The target is a bacterial nucleic acid-binding protein.

Target sequence: MSLFVLDTDTLTLWLRGHPRVCERIAAHDPSELCTTIVTIEEMLRGWYTQIRRAKSDLQIARAYASLQQTLQIAARLRVLAFDQAAIQRFNELRARKLRVGANDLKIAAIALENQAFLVTRNQSDFQQISDLALEDWSQ

Starting minibinder: EEEFMNLEQAKEMYEKFVKKFKKKGKKMKEKGESTKQHEAQMTLVLALLKRLIKMLEEEEAAQ

Here is the predicted structure of the unmutated complex.
Amino acid sequence: MSLFVLDTDTLTLWLRGHPRVCERIAAHDPSELCTTIVTIEEMLRGWYTQIRRAKSDLQIARAYASLQQTLQIAARLRVLAFDQAAIQRFNELRARKLRVGANDLKIAAIALENQAFLVTRNQSDFQQISDLALEDWSQ
Amino acid sequence: EEEFMNLEQAKEMYEKFVKKFKKKGKKMKEKGESTKQHEAQMTLVLALLKRLIKMLEEEEAAQ
């Protein structure tokens, strides 16, 4: 039984209706699918930024709808914690001075602590973490 | 290179998934399996597609 962590870009593609991502998600058992609290944080931060920048009623409505949808996903999809064990793993990864952004390293740490596949489009960055299993559901 | 669904494709996918989820749910009931997690996934996937369809309809109406 495999666990698949959907990263921020993959979830965003799903919300935008990327057909290959939609089909892959629908084909998996719900117990196999999760995301991370770091991904939820990133999505919420993005929607707050769009709310601040919105210049029309339509843009405002779309930004708040996206915020609401993110909360609906967080309520129905398993959300993995960034707990003490994951934080320690993140610190170990960061000490290796890889060319990977901090939030991506946190997501990788969570996936490793849960023995999960990381579903991401950014294969090149995450390949530097040799014990991390990767898939790209947009291909 | 990014391939996103247009309105017709989103509607087609919605109908495809409705049929697929109903068929799987029927088989699970025939086997005496719990359908609780299956129904939660169906609700999430279909609700997302409904929202996408509504958004695409609004975009066409605004053009």
């Amino acid at each position: 039984m495999s666990l698949f962590v959907l990263d921020t870009d993959t979830l965003t593609l799903w919300l935008r209706g990327h057909p290959r991502v939609c089909e892959r998600i629908a084909a998996h058992d719900p117990s196999e699918l999760c995301t991370t609290i770091v991904t939820i944080e990133e999505m919420l931060r993005g929607w707050y930024t769009q709310i601040r920048r919105a210049k029309s009623d339509l843009q405002i409505a779309r930004a708040y709808a996206s915020l609401q949808q993110t909360l609906q996903i967080a309520a129905r999809l398993r959300v993995l914690a960034f707990d003490q064990a994951a934080i320690q793993r993140f610190n170990e990864l960061r000490a290796r001075k890889l060319r990977v952004g901090a939030n991506d390293l946190k997501i990788a740490a969570i996936a490793l602590e849960n023995q999960a596949f990381l579903v991401t489009r950014n294969q090149s960055d995450f390949q530097q973490i040799s014990d991390l299993a990767l898939e790209d559901w947009s291909q | 290179e990014e391939e996103f669904m247009n309105l017709e494709q989103a509607k087609e996918m919605y109908e495809k998934f409705v049929k697929k989820f109903k068929k799987k749910g029927k088989k699970m009931k025939e086997k005496g399996e719990s359908t609780k997690q299956h129904e939660a996934q169906m609700t999430l996937v279909l609700a997302l597609l409904k929202r996408l369809i509504k958004m695409l309809e609004e975009e066409e109406a605004a053009q």

All structures and binding outcomes described here were computed, not measured in an experiment.

## Variant 1: position 51

Arg51→Phe, in the binder's second helix, was expected to hurt binding relative to the starting design, which remained the parent. The arginine had rested against target Gln69, and with phenylalanine there the binder could not be placed reliably. Losing a flexible polar side chain beside the glutamine may have mattered in this background.

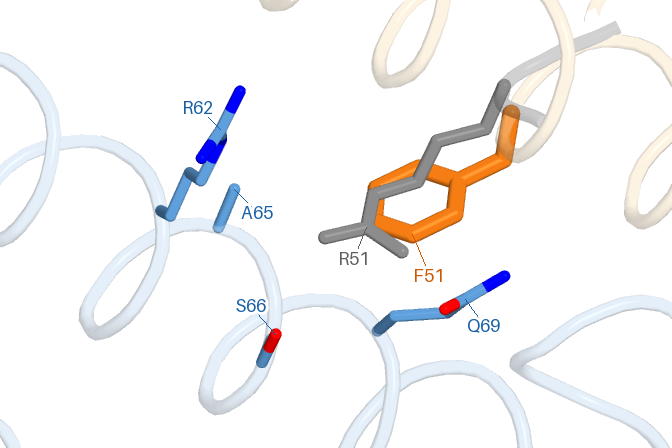
Arg51→Phe, with the old side chain in gray, the new one in orange, and target Arg62, Ala65, Ser66 and Gln69 in blue. The close-ups each come from a single predicted structure, whose polar contacts are dashed; the text goes by what most predictions agree on, which may be fewer bonds.

## Variant 2: position 45

Val45→Leu, on the same helix, was also expected to hurt. Valine had only grazed target Trp14 and Ala26, but a light contact need not mean spare room. Leucine may have been too long, although the variant gave no dependable complex in which to check.

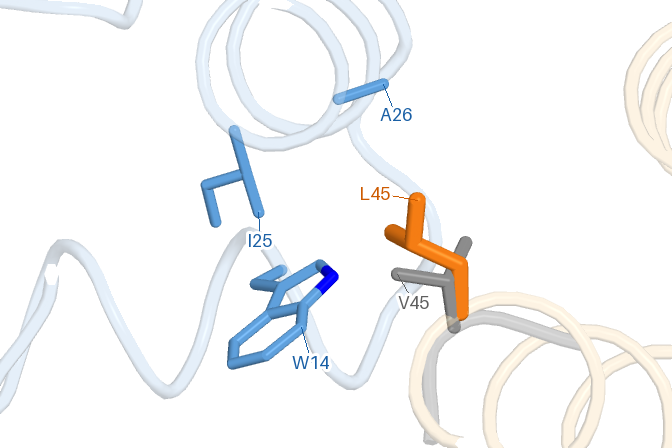
Val45→Leu beside target Trp14, Ile25 and Ala26.

## Variant 3: position 4

Phe4→Gln, in the binder's N-terminal loop, was predicted to hurt badly. The ring had lain against target Leu13, Arg16 and His18, and without it no convincing binding mode emerged. A polar amide is probably a poor substitute for a broad hydrophobic face against those side chains.

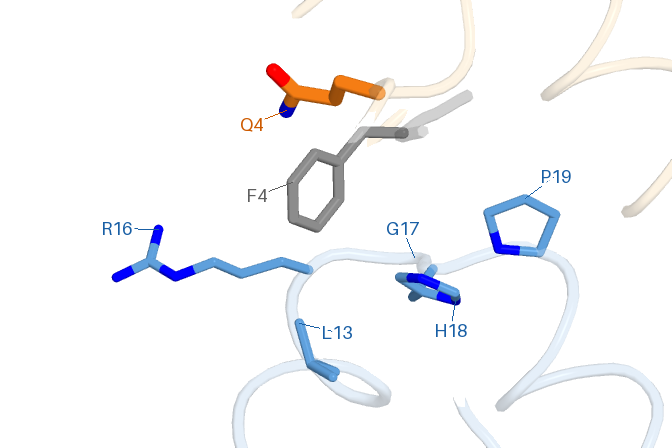
Phe4→Gln with target Leu13, Arg16 and His18.

## Variant 4: position 5

One residue along, Met5→Ile was expected to hurt. Methionine had covered target Gly17 and Pro19, whereas the isoleucine variant's placement was uncertain. An unbranched, flexible chain may follow this backbone-rich surface more easily than a β-branched one.

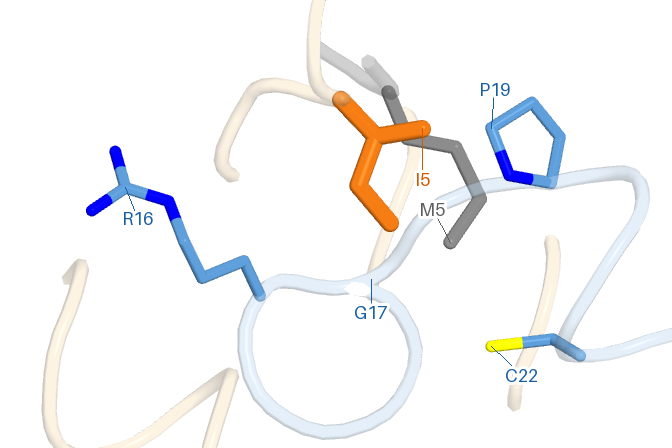
Met5→Ile near target Gly17 and Pro19.

## Variant 5: positions 4 and 59

Phe4→Tyr + Glu59→Trp was expected to hurt severely. The pair added a hydroxyl to the ring that met target Leu13, Arg16 and His18, and removed the second helix's salt bridge to target Arg62. Either could have been costly, and no trustworthy complex was obtained to suggest which.

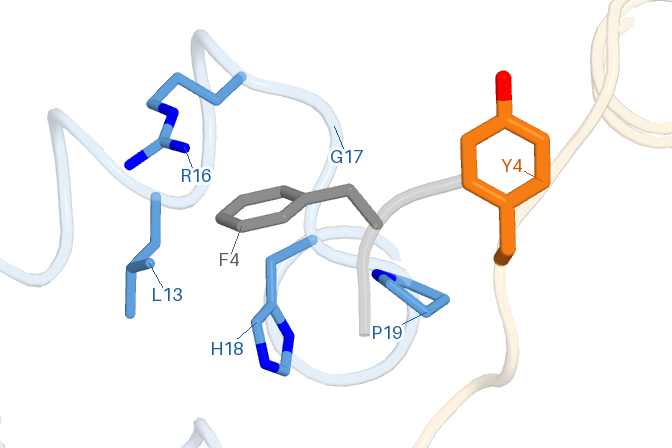
Phe4→Tyr, laid onto the parent's pose, with target Leu13, Arg16 and His18.

## Variant 6: positions 2 and 4

A double substitution in the loop, Glu2→Phe + Phe4→Asn, was likewise predicted to hurt greatly. It gave up both the Glu2 salt bridge to target Arg121 and the Phe4 ring, leaving the binding mode unresolved. Given the glutamine variant, losing the ring might have been enough; the contribution of Glu2 was not isolated.

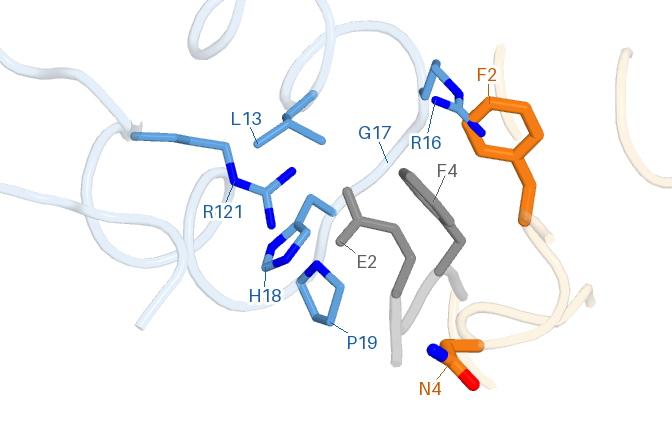
Glu2→Phe + Phe4→Asn, superposed on the parent's pose, with target Leu13, Arg16, His18 and Arg121.

## Variant 7: position 48

Leu48→Asn, in the middle of the second helix, was expected to help greatly, and this variant became the parent. Leucine had packed against target Trp14 and Leu15. Asparagine kept both contacts and added a hydrogen bond to the Trp14 backbone, suggesting that this seemingly hydrophobic site held a polar group that leucine could not satisfy.

Nearby, binder Arg51 gained a hydrogen bond to the backbone of target Leu15, while binder Val45 and Leu52 settled onto target Ala26 and Gly17, respectively. Binder Phe17 lost touch with target Cys22, but the second helix appeared to sit more closely.

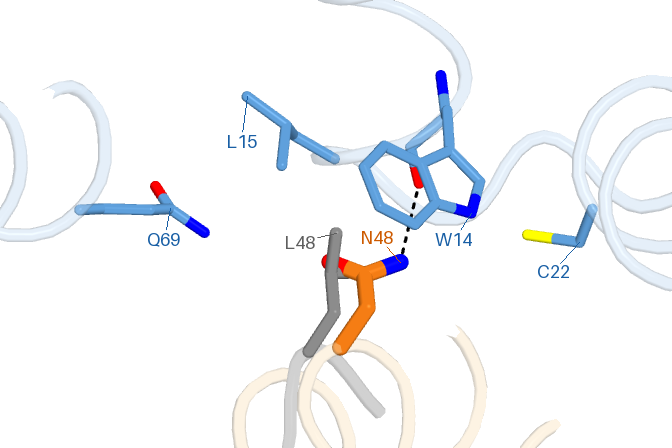
Leu48→Asn among target Trp14, Leu15, Cys22 and Gln69.

## Variant 8: position 17

In the first helix, Phe17→Val was predicted to hurt relative to the new parent. The ring had spanned target Glu23 and Ala26, while valine reached only Ala26. Binder Gln41 also lost its hydrogen bond to the Ala26 backbone, although binder Leu44 picked up target Ile73. Valine was probably too short to cover this stretch of target helix.

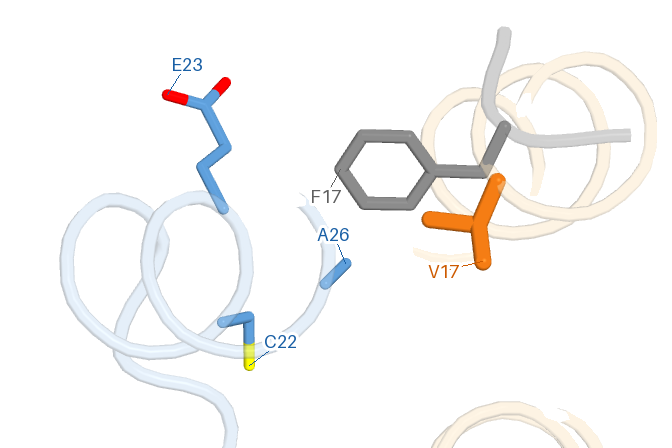
Phe17→Val facing target Cys22, Glu23 and Ala26.

## Variant 9: positions 51 and 52

Arg51→Phe + Leu52→Val was expected to help, and both substitutions were carried forward. Phenylalanine gave up the arginine's hydrogen bond to the backbone of target Leu15, but still lay against Leu15 and Gln69 and extended onto Ala65 and Ser66. Valine kept the contact with target Gly17. Farther along the second helix, Met55 gained a backbone hydrogen bond to target Arg62 and a contact with target Ala65, while binder Asn48 drew away from target Leu15.

Arg51→Phe alone had been expected to hurt the starting design. The ring may fit only once Asn48 has reseated the helix, or with a smaller neighbour at 52, or the benefit may have come from valine itself. These variants could not separate the possibilities.

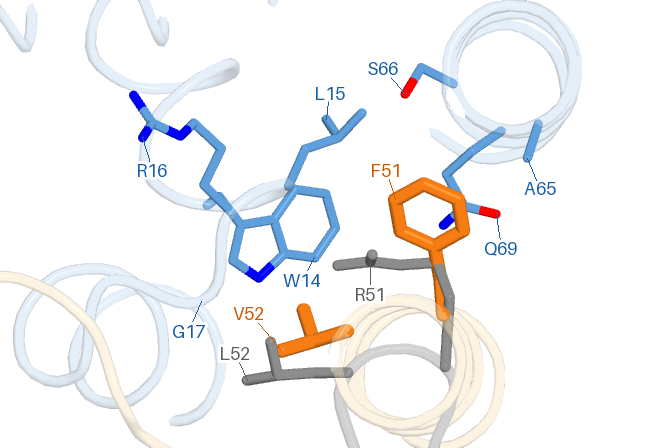
Arg51→Phe + Leu52→Val with target Leu15, Gly17, Ala65, Ser66 and Gln69.

## Variant 10: position 62

Ala62→Ile, near the binder's C-terminus, was expected neither to help nor to hurt, and was not kept. Isoleucine made proper contact with target Leu58, which alanine had only brushed. Binder Glu58 gained a salt bridge to target Arg62 and binder Met55 lost target Ala65, so small gains and losses may have cancelled.

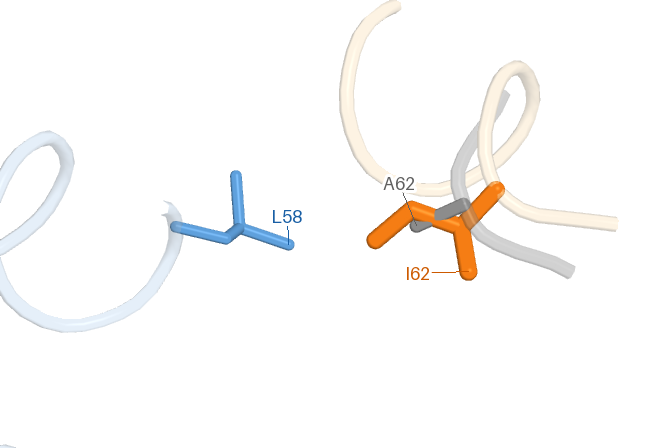
Ala62→Ile next to target Leu58.

## Variant 11: position 37

Little change was predicted for Gln37→Thr, early in the second helix, and the parent stayed. Glutamine had skimmed target Asp29, Pro30 and Ser31, whereas threonine sat against Pro30. That firmer contact was perhaps too peripheral to matter.

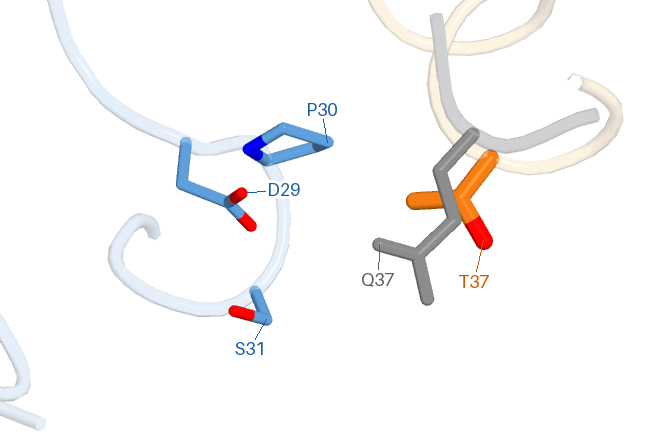
Gln37→Thr beside target Asp29, Pro30 and Ser31.

## Variant 12: position 62 again

Ala62→Met left expected binding about where it was, so alanine remained. Like isoleucine, methionine reached target Leu58 while binder Met55 lost its contact with target Ala65. Branched or straight, extra hydrophobic bulk here seemed only to trade one contact for another.

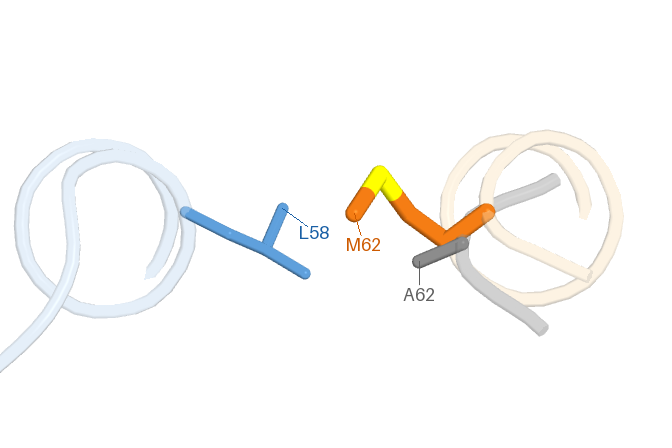
Ala62→Met with target Leu58.

## Variant 13: position 41

Gln41→His, in the second helix, was expected to help and passed into the parent. Glutamine had hydrogen-bonded to the backbone of target Ile25, Ala26 and His28 and leaned on Pro30. Histidine lost the His28 bond but retained the rest, and also packed against Ile25. Binder Gln37 and Leu44 gained contacts with target Pro30 and Ile73, respectively, while binder Thr43 lost target Arg76.

Backbone carbonyls are often exposed where a helix ends. The imidazole may have suited this spot by combining hydrogen bonding with a rigid, flat packing surface.

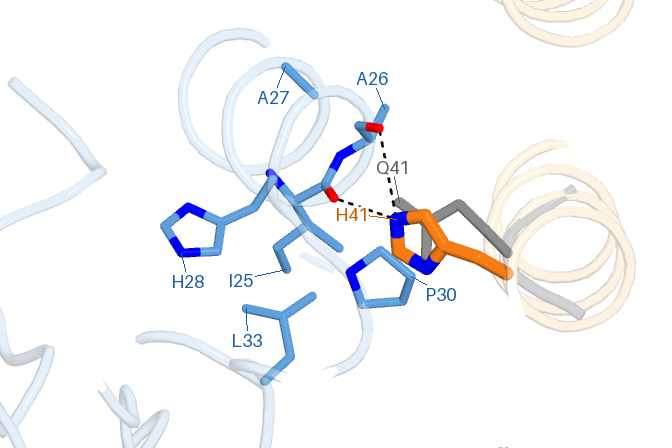
Gln41→His with target Ile25, Ala26, His28 and Pro30.

## Variant 14: position 16

Lys16→Asn, in the first helix, was predicted to be roughly neutral and was not adopted. Lysine had formed a salt bridge with target Glu23, and asparagine made no lasting contact in its place. The ion pair apparently contributed little, as is common when water competes for the charges.

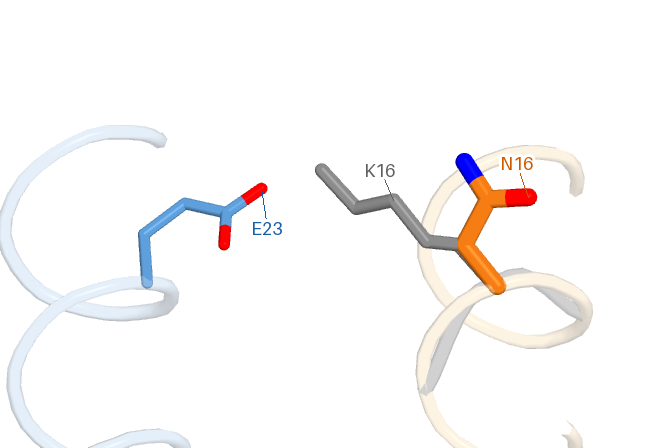
Lys16→Asn opposite target Glu23.

## Variant 15: position 44

With Leu44→Ile, no real difference in binding was expected, and leucine stayed. From the second helix it had touched target Trp14, Ile73, Arg76 and Leu77, and isoleucine kept all but Ile73. This largely hydrophobic patch seemed tolerant of a change in branching.

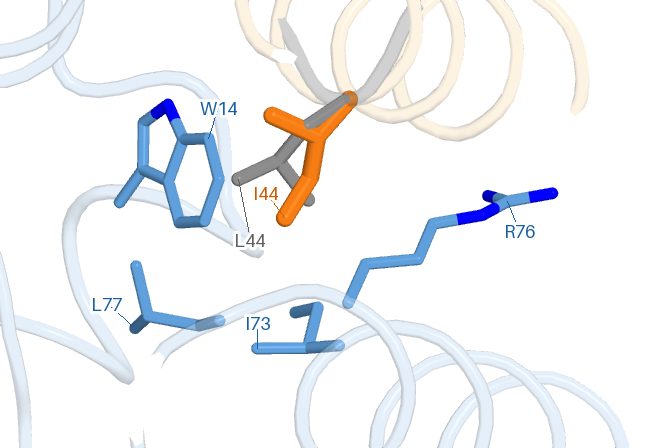
Leu44→Ile against target Trp14, Ile73, Arg76 and Leu77.

## Variant 16: position 44 again

Leu44→Phe was expected to make little difference too, leaving the parent unchanged. The ring met target Trp14, Ile73, Arg76 and Leu77, just as leucine had. Together with the isoleucine variant, this suggested that covering the patch mattered more than the exact shape of the side chain.

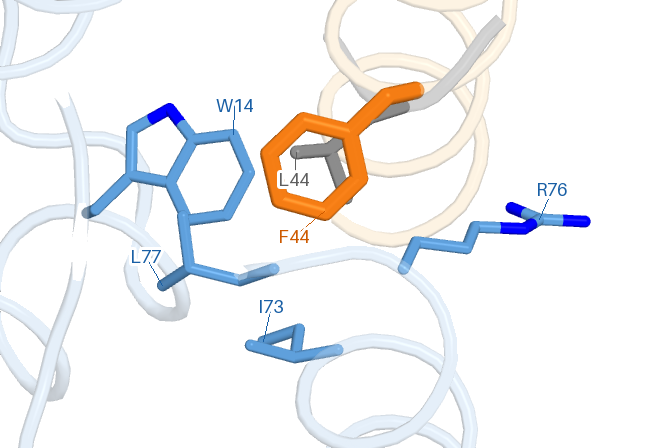
Leu44→Phe among target Trp14, Ile73, Arg76 and Leu77.

## Variant 17: positions 5 and 48

Met5→Ser + Asn48→Phe was expected to hurt badly. In the parent, Met5 covered target Gly17 and Pro19, and Asn48 hydrogen-bonded to the backbone of target Trp14 and, by this stage, to target Gln69. The variant had no reliable placement. Serine offers little packing surface and a phenyl ring cannot replace those hydrogen bonds, so either substitution, or both, could have been responsible.

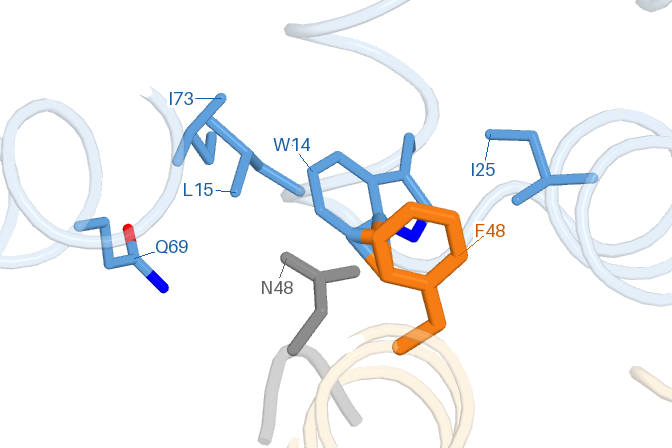
Asn48→Phe with target Trp14, Leu15, Ile25, Gln69 and Ile73.

## Variant 18: position 17 again

Phe17→Tyr was predicted neither to help nor to hurt, and was not retained. Tyrosine kept the ring's contacts with target Glu23 and Ala26 and hydrogen-bonded to Glu23, but no longer touched Cys22. Binder Met5 picked up that cysteine, while binder Phe21 lost target Ala26. Set beside the valine variant, this suggested that the ring's reach counted for more than the hydroxyl.

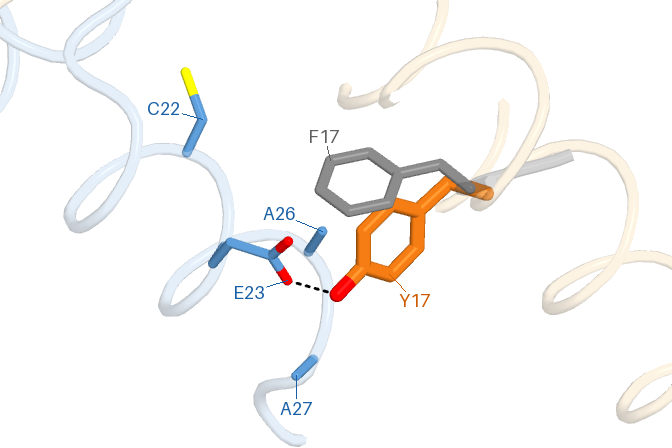
Phe17→Tyr facing target Cys22, Glu23, Ala26 and Ala27.

## The best design

Variant 13 was the best overall. It carried Gln41→His + Leu48→Asn + Arg51→Phe + Leu52→Val and was expected to bind far better than the starting design, through a confidently modelled interface.

Final sequence: EEEFMNLEQAKEMYEKFVKKFKKKGKKMKEKGESTKQHEAHMTLVLANLKFVIKMLEEEEAAQ

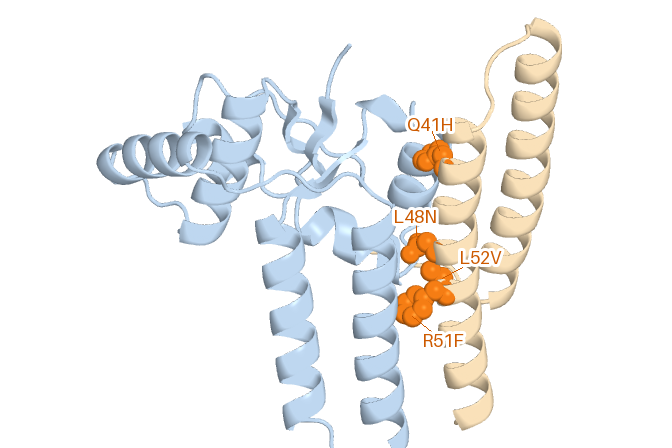
The whole final complex, with the target in pale blue, the binder in pale orange, and side chains that differ from the start as orange spheres.

## What this target wants

The predictions favored a second helix that hydrogen-bonded to the target's backbone while packing closely around it. Binder Asn48, bonded to target Trp14 and Gln69, was the clearest case, followed by His41 against target Ile25 and Ala26. With Asn48 present, Phe51 and Val52 were favored as a pair, covering target Leu15, Gly17 and the helix from Ala65 to Gln69. Binder position 44 accepted leucine, isoleucine or phenylalanine about equally.

Elsewhere on the binder, the predictions favored keeping Phe4 against target Leu13, Arg16 and His18, a flexible Met5 over target Gly17 and Pro19, an aromatic ring at 17 and a compact valine at 45. They were largely indifferent to the Lys16 salt bridge and to extra packing at 37 or 62, and the salt bridges from Glu2 and Glu59 were never tested alone. They argued against a polar amide at 4, isoleucine at 5, valine at 17, leucine at 45, a purely hydrophobic side chain at 48, and Phe51 without the accompanying changes to its helix.